Side-chain swaps in a nanobody designed against a bacterial 4'-phosphopantetheinyl transferase

The starting design was a nanobody of 122 residues, modelled with all three CDR loops and part of its framework against a largely helical surface of a bacterial 4'-phosphopantetheinyl transferase. Every structure here was computed, and every verdict on binding is a prediction from a modelled interface, not a measurement.

Target sequence: MQLQIDPQQVHLWHLYVPEQDDAACEEATMALMTPEERAKHGRFHFARDRRRYLMTRGLIRTLLSRYAPIAPRDWEFESNAYGRPAIANALPQARRLRFNISHSASLMVAALTVEREVGVDVEHTARNAPLEIAEHFFSAKEARALGQLPAGLQPARFWDLWTLKESYIKARGMGLSIPLDRFSFGLDEGGGTAIAFGHDLADDAPQRWRFWRMQPDDAHAVALCIERKTAEDVQIACFKATPLLASVEEFQGTVTRQSPGS

Starting design: EVQLVESGGGLVQPGGSLTLSCAASGSTFYRYKMAWYRQAPGKKRELVAGITKSGIADYMDSVKGRFTISRDNAKNSVYLQMNSLRAEDTAVYYCAATLDEFDSSDSDYEYWGQGTLVTVSS

Numbering runs sequentially along each chain and follows no antibody scheme. In CDR1, Tyr30 lay against the target's Phe137, Trp162 and Leu180, while Arg31 paired with target Glu166. CDR2 met the target's Phe46 and Arg48, and the acidic CDR3 faced the target's Lys40, Arg43, Arg52 and Arg57. Each candidate carried swaps in the binder and was compared with the parent sequence, the best design up to that point.

1. Asp108Asn ranked far lower. In CDR3, Asp108 had formed salt bridges with the target's Lys40 and Arg43. The candidate could not be placed reliably, but asparagine is close to aspartate in shape, so the missing charge was the likely cause.

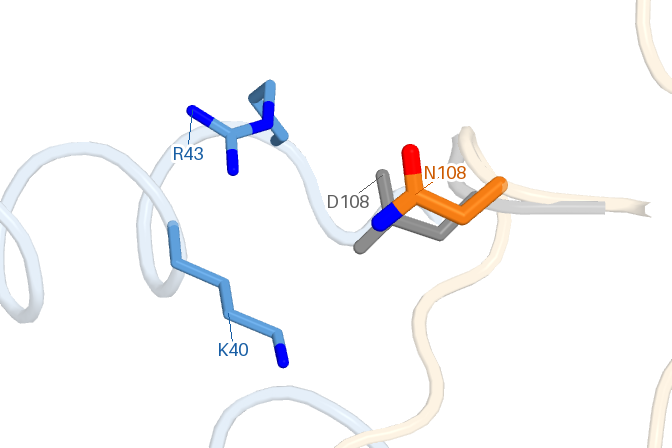
Asp108Asn near target Lys40 and Arg43, with the old side chain gray, the new one orange and target residues blue. In every panel, a dashed line is a polar contact in that particular model; the discussion ignores those that don't recur across predictions.

2. Asp58Gln lowered predicted affinity. This CDR2 aspartate had rested on target Phe46 and formed a salt bridge with target Arg48. A neutral amide cannot make that ion pair, a plausible explanation, although the new contacts were uncertain.

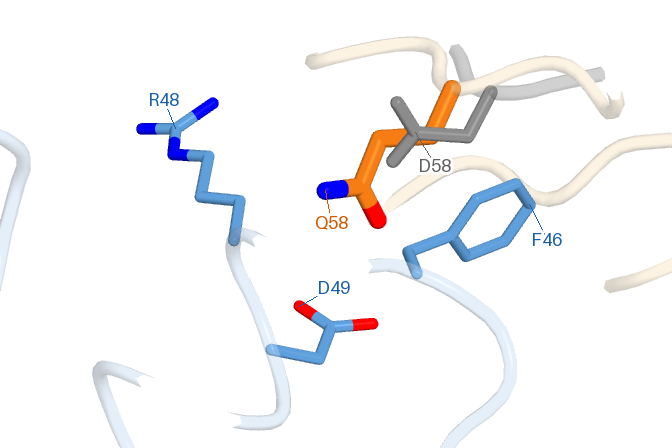
Asp58Gln beside target Phe46, Arg48 and Asp49.

3. Asp58Glu was expected to be a weaker binder, and it gave no trustworthy pose. Glutamate keeps the charge but adds a methylene, which suggested that the site by target Phe46 and Arg48 was sensitive to length as well.

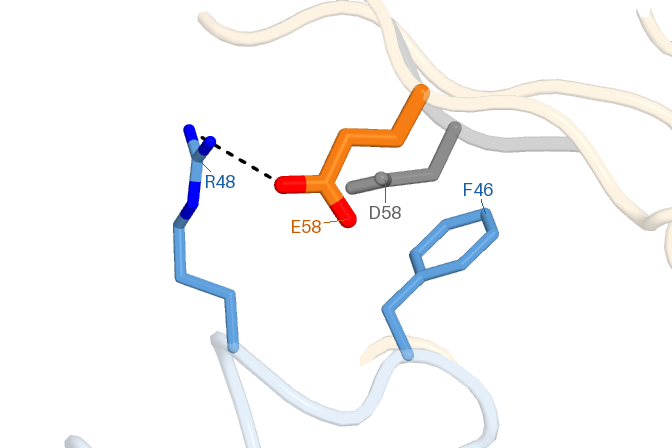
Asp58Glu with target Phe46 and Arg48.

4. Leu99Ile with Asp100Glu ranked about the same and was not kept. Both CDR3 positions held their roles: isoleucine touched target Leu176 as leucine had, and glutamate preserved the salt bridge to target Arg52 while adding some packing against it.

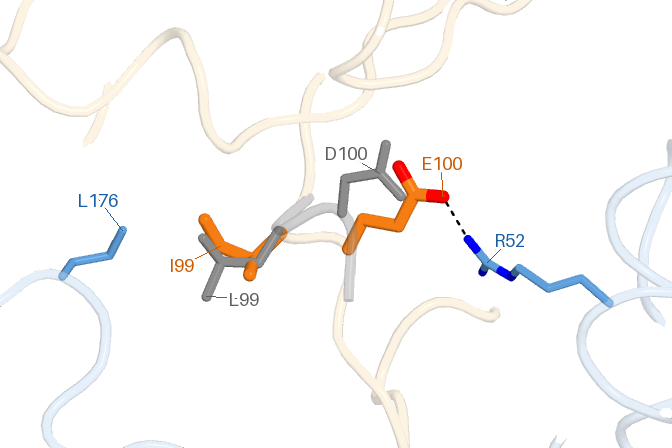
Leu99Ile and Asp100Glu with target Leu176 and Arg52.

5. With Asp108Thr, predicted affinity was lower. No dependable pose emerged, but a hydroxyl cannot replace the salt bridges to target Lys40 and Arg43, which again pointed to charge.

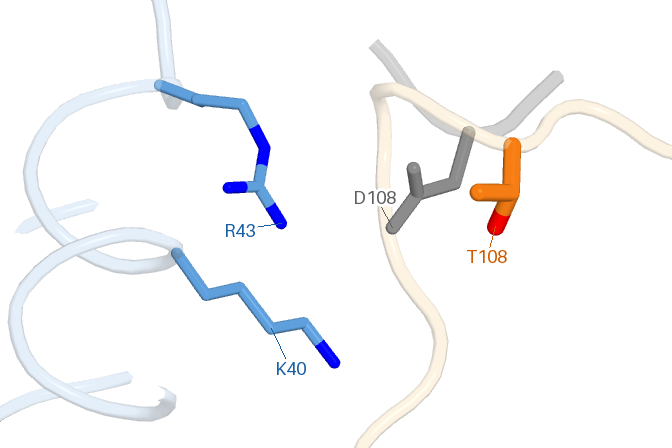
Asp108Thr near target Lys40 and Arg43.

6. Tyr59Phe with Asp100Asn ranked lower. Tyr59 in CDR2 had only grazed target Phe46, whereas Asp100 had paired with target Arg52. A hydroxyl and a charge were removed together and the pose was uncertain, so neither swap could be blamed alone.

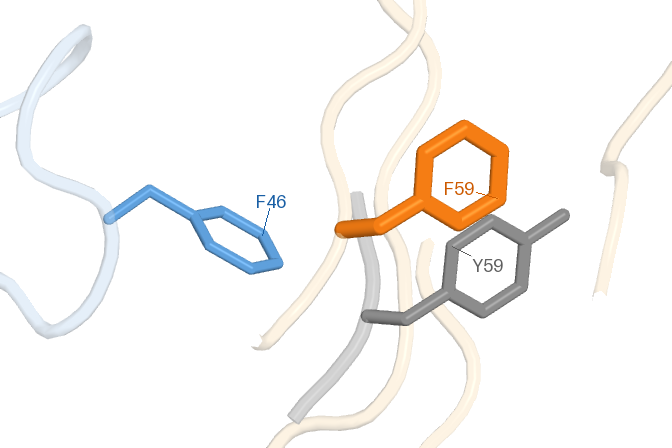
Tyr59Phe beside target Phe46.

7. Ala57Trp with Tyr59Leu gave lower predicted affinity. The original CDR2 residues had made only glancing contact, with target Arg48 and Phe46 respectively. Such changes in size and shape may have disturbed the loop, but there was no reliable model to show it.

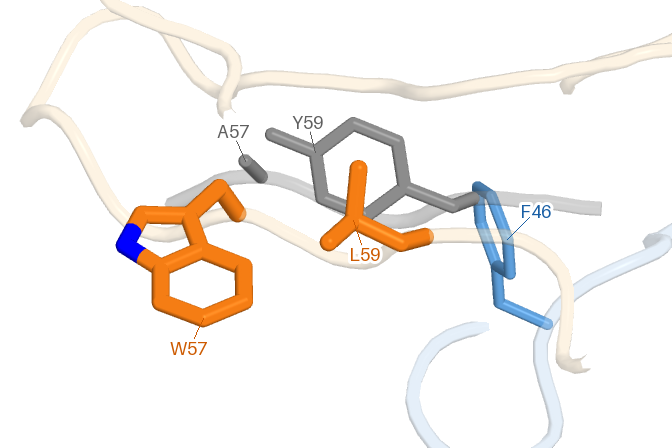
Ala57Trp and Tyr59Leu near target Phe46.

8. Arg31Leu with Asp58Glu ranked far lower and could not be positioned with confidence. Leucine could not keep the arginine's salt bridge to target Glu166. Asp58Glu alone had cost less, so leucine probably added to the damage, though not necessarily through the lost charge.

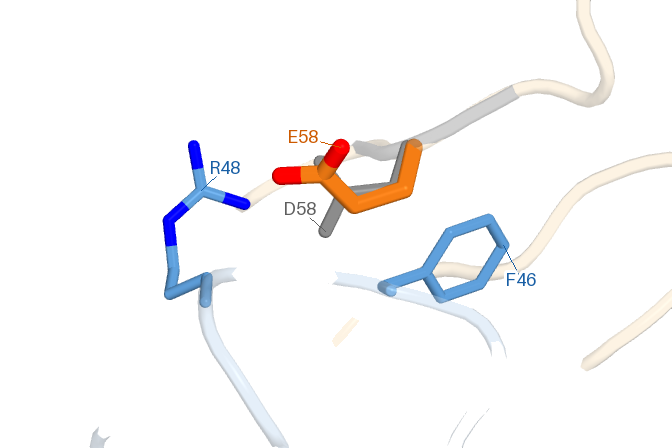
Asp58Glu with target Phe46 and Arg48, the candidate laid onto the earlier design's pose.

9. Asp108Trp was expected to be a much weaker binder. Its placement was unresolved, but a bulky, neutral indole seemed a poor substitute for the carboxylate that had engaged target Lys40 and Arg43.

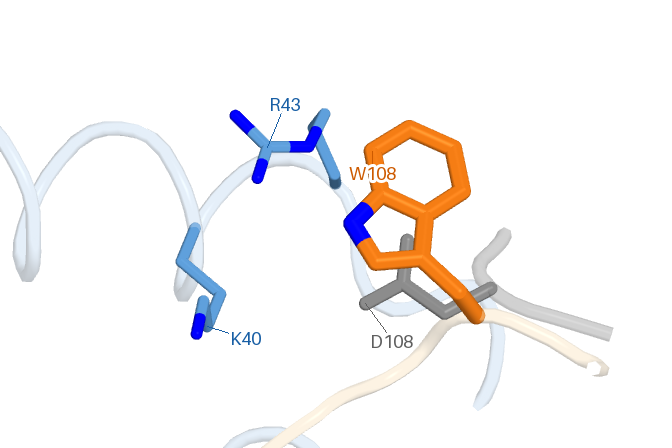
Asp108Trp near target Lys40 and Arg43.

10. Ser54Glu gave far higher predicted affinity, and this candidate became the parent sequence. The CDR2 serine had scarcely reached target Arg127, while the longer glutamate lay against it. Reach and complementary charge probably both helped, although no salt bridge was modelled there. The gain came despite lost CDR3 contacts, including the salt bridge from Asp103 to target Lys40.

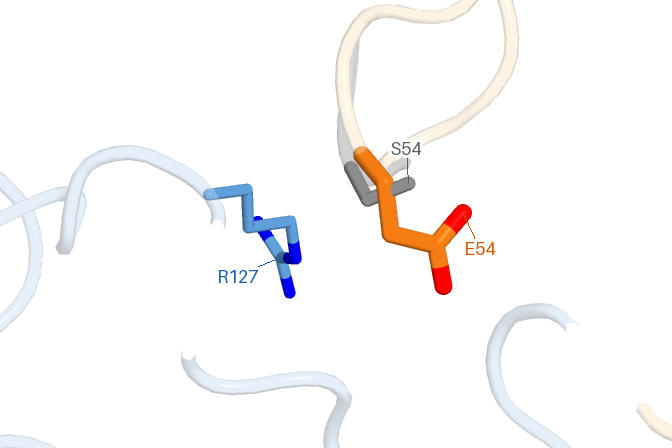
Ser54Glu beside target Arg127.

11. Arg31Ser left predicted affinity essentially unchanged and was not carried forward. Serine gave up the salt bridge to target Glu166 and the packing on target Leu176, and merely brushed target Trp162. Either arginine had contributed little overall, or new contacts, such as binder Ser27 on target Phe137, made up the loss.

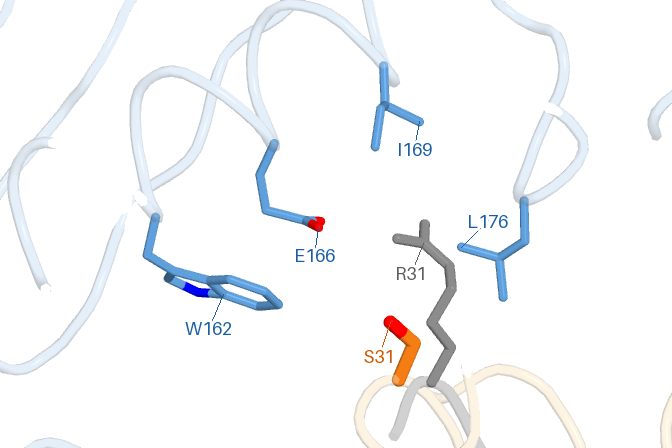
Arg31Ser among target Trp162, Glu166, Ile169 and Leu176.

12. Arg31Tyr with Thr52Asp ranked higher, and both swaps entered the parent sequence. Tyrosine kept contact with target Leu176, added packing on target Phe137 and Trp162, and replaced the salt bridge to target Glu166 with a hydrogen bond. A ring tipped with a hydroxyl suits such a hydrophobic patch with an acid beside it. In CDR2, where threonine had lacked a steady partner, Asp52 formed a salt bridge with target Arg48. Either swap, or both, could have supplied the gain.

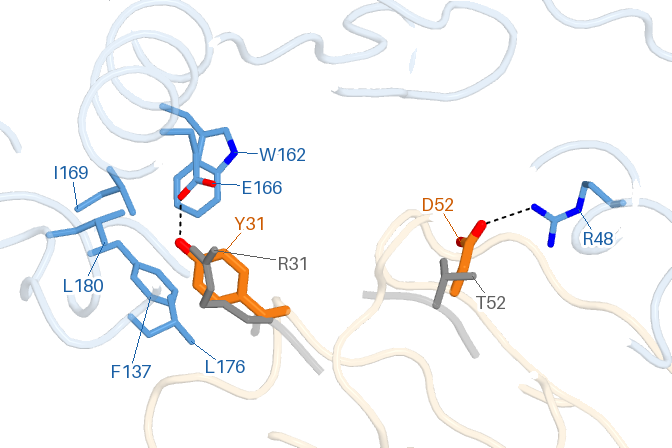
Arg31Tyr and Thr52Asp with target residues including Arg48, Phe137, Trp162, Glu166 and Leu176.

13. Asp103Gly ranked level with the parent sequence, which was retained. The CDR3 aspartate had touched target Tyr53 and made a backbone hydrogen bond to target Lys40, whereas glycine made no lasting contact. Binder Asp100 also lost its salt bridge to target Arg52, so these interactions appeared dispensable.

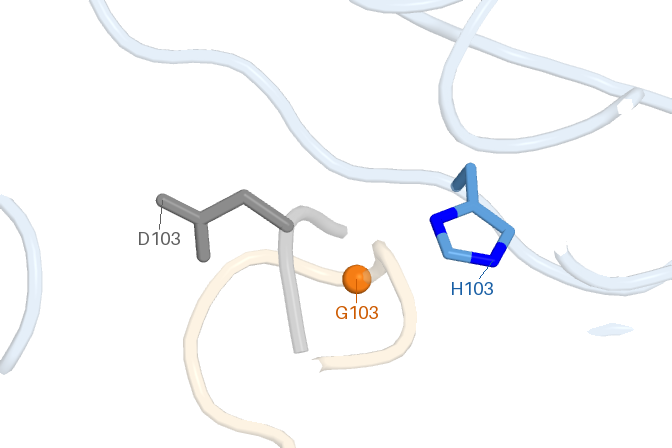
Asp103Gly near target His103, the old binder laid onto the new pose.

14. Tyr31Ile with Ile56Leu was expected to be a weaker binder. Ile31 still reached target Leu176 but lost the tyrosine's contacts with target Phe137, Trp162 and Glu166. Leu56 stayed against target Arg48 without the earlier backbone hydrogen bond. Loss of the ring was a plausible cause, but the swaps were not tested separately.

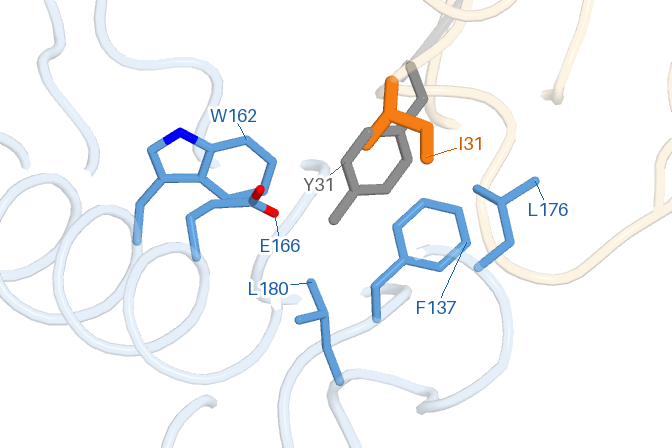
Tyr31Ile among target Phe137, Trp162, Glu166, Leu176 and Leu180.

15. Asp103Pro raised predicted affinity and joined the parent sequence. Proline lost the aspartate's contacts and only skimmed target Phe44, but its neighbours gained: binder Glu101 packed against and hydrogen-bonded to target His103, and the backbone of binder Phe102 bonded to target Lys40. Because glycine had brought no benefit, proline probably helped by restraining the loop rather than simply by removing an acid.

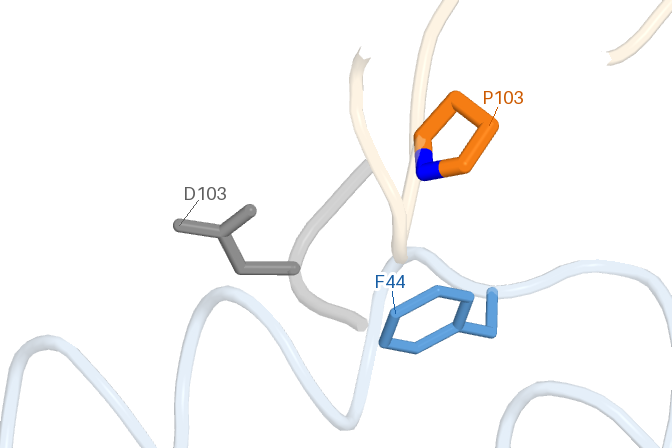
Asp103Pro near target Phe44, the old binder laid onto the new pose.

16. Asp58Val ranked lower. Valine stayed on target Phe46 and removed a like-charge approach to target Asp49, but it forfeited the salt bridge to target Arg48. That attraction apparently outweighed the repulsion.

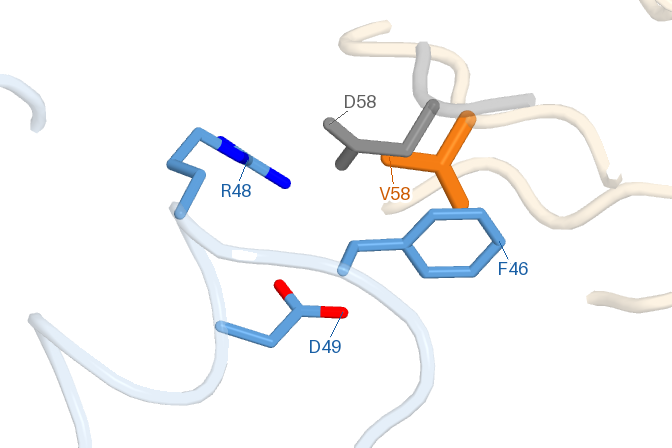
Asp58Val beside target Phe46, Arg48 and Asp49.

17. Glu101Val made little difference to predicted affinity and was not adopted. Valine at this CDR3 position hardly touched target His103, suggesting that glutamate's hydrogen bond and packing there had been worth little on balance.

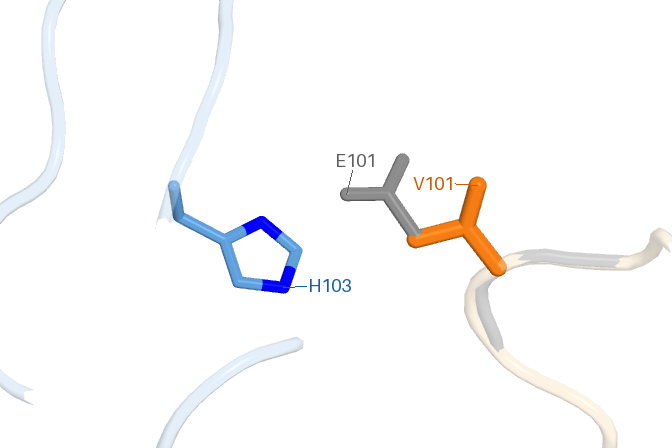
Glu101Val beside target His103.

The best design overall was candidate 15, which carried Arg31Tyr, Thr52Asp, Ser54Glu and Asp103Pro. It ranked far higher than the start, and its interface was predicted with confidence.

Final design: EVQLVESGGGLVQPGGSLTLSCAASGSTFYYYKMAWYRQAPGKKRELVAGIDKEGIADYMDSVKGRFTISRDNAKNSVYLQMNSLRAEDTAVYYCAATLDEFPSSDSDYEYWGQGTLVTVSS

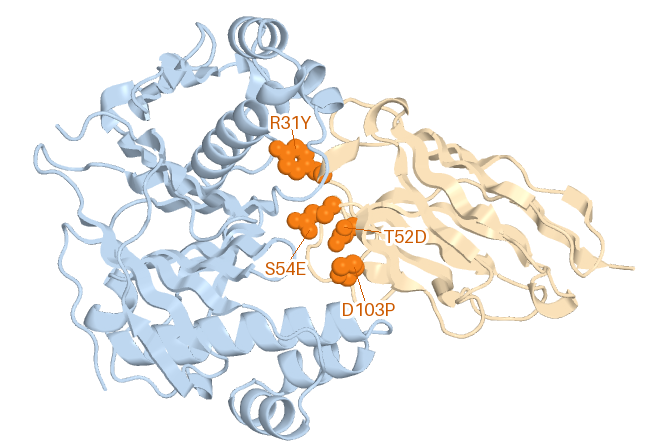
The final complex, with the target pale blue, the binder pale orange and side chains that differ from the start as orange spheres.

Against this target, the predictions favored an acidic CDR2. Glutamate at binder position 54, reaching target Arg127 and Ser104, gave the clearest gain. Aspartates at 52 and 58 shared target Arg48, and at 58 both a longer acid and neutral replacements ranked lower. In CDR1 the favored design set Tyr30 and Tyr31 against the target's Phe137 and Trp162, although Tyr30 was never varied and the benefit of Tyr31 was not separated from that of Asp52.

In CDR3 the predictions favored proline at 103, next to a Phe102 that lay on the target's Phe44, Arg52, Tyr53 and Thr56, while position 101 tolerated valine. They also favored keeping Asp108: every neutral replacement in the starting design ranked lower, even though this residue was not among the final contacts. The changes to avoid were therefore neutralizing binder positions 58 or 108 and lengthening 58, along with the paired swaps that altered Tyr59 or put a branched aliphatic side chain at 31.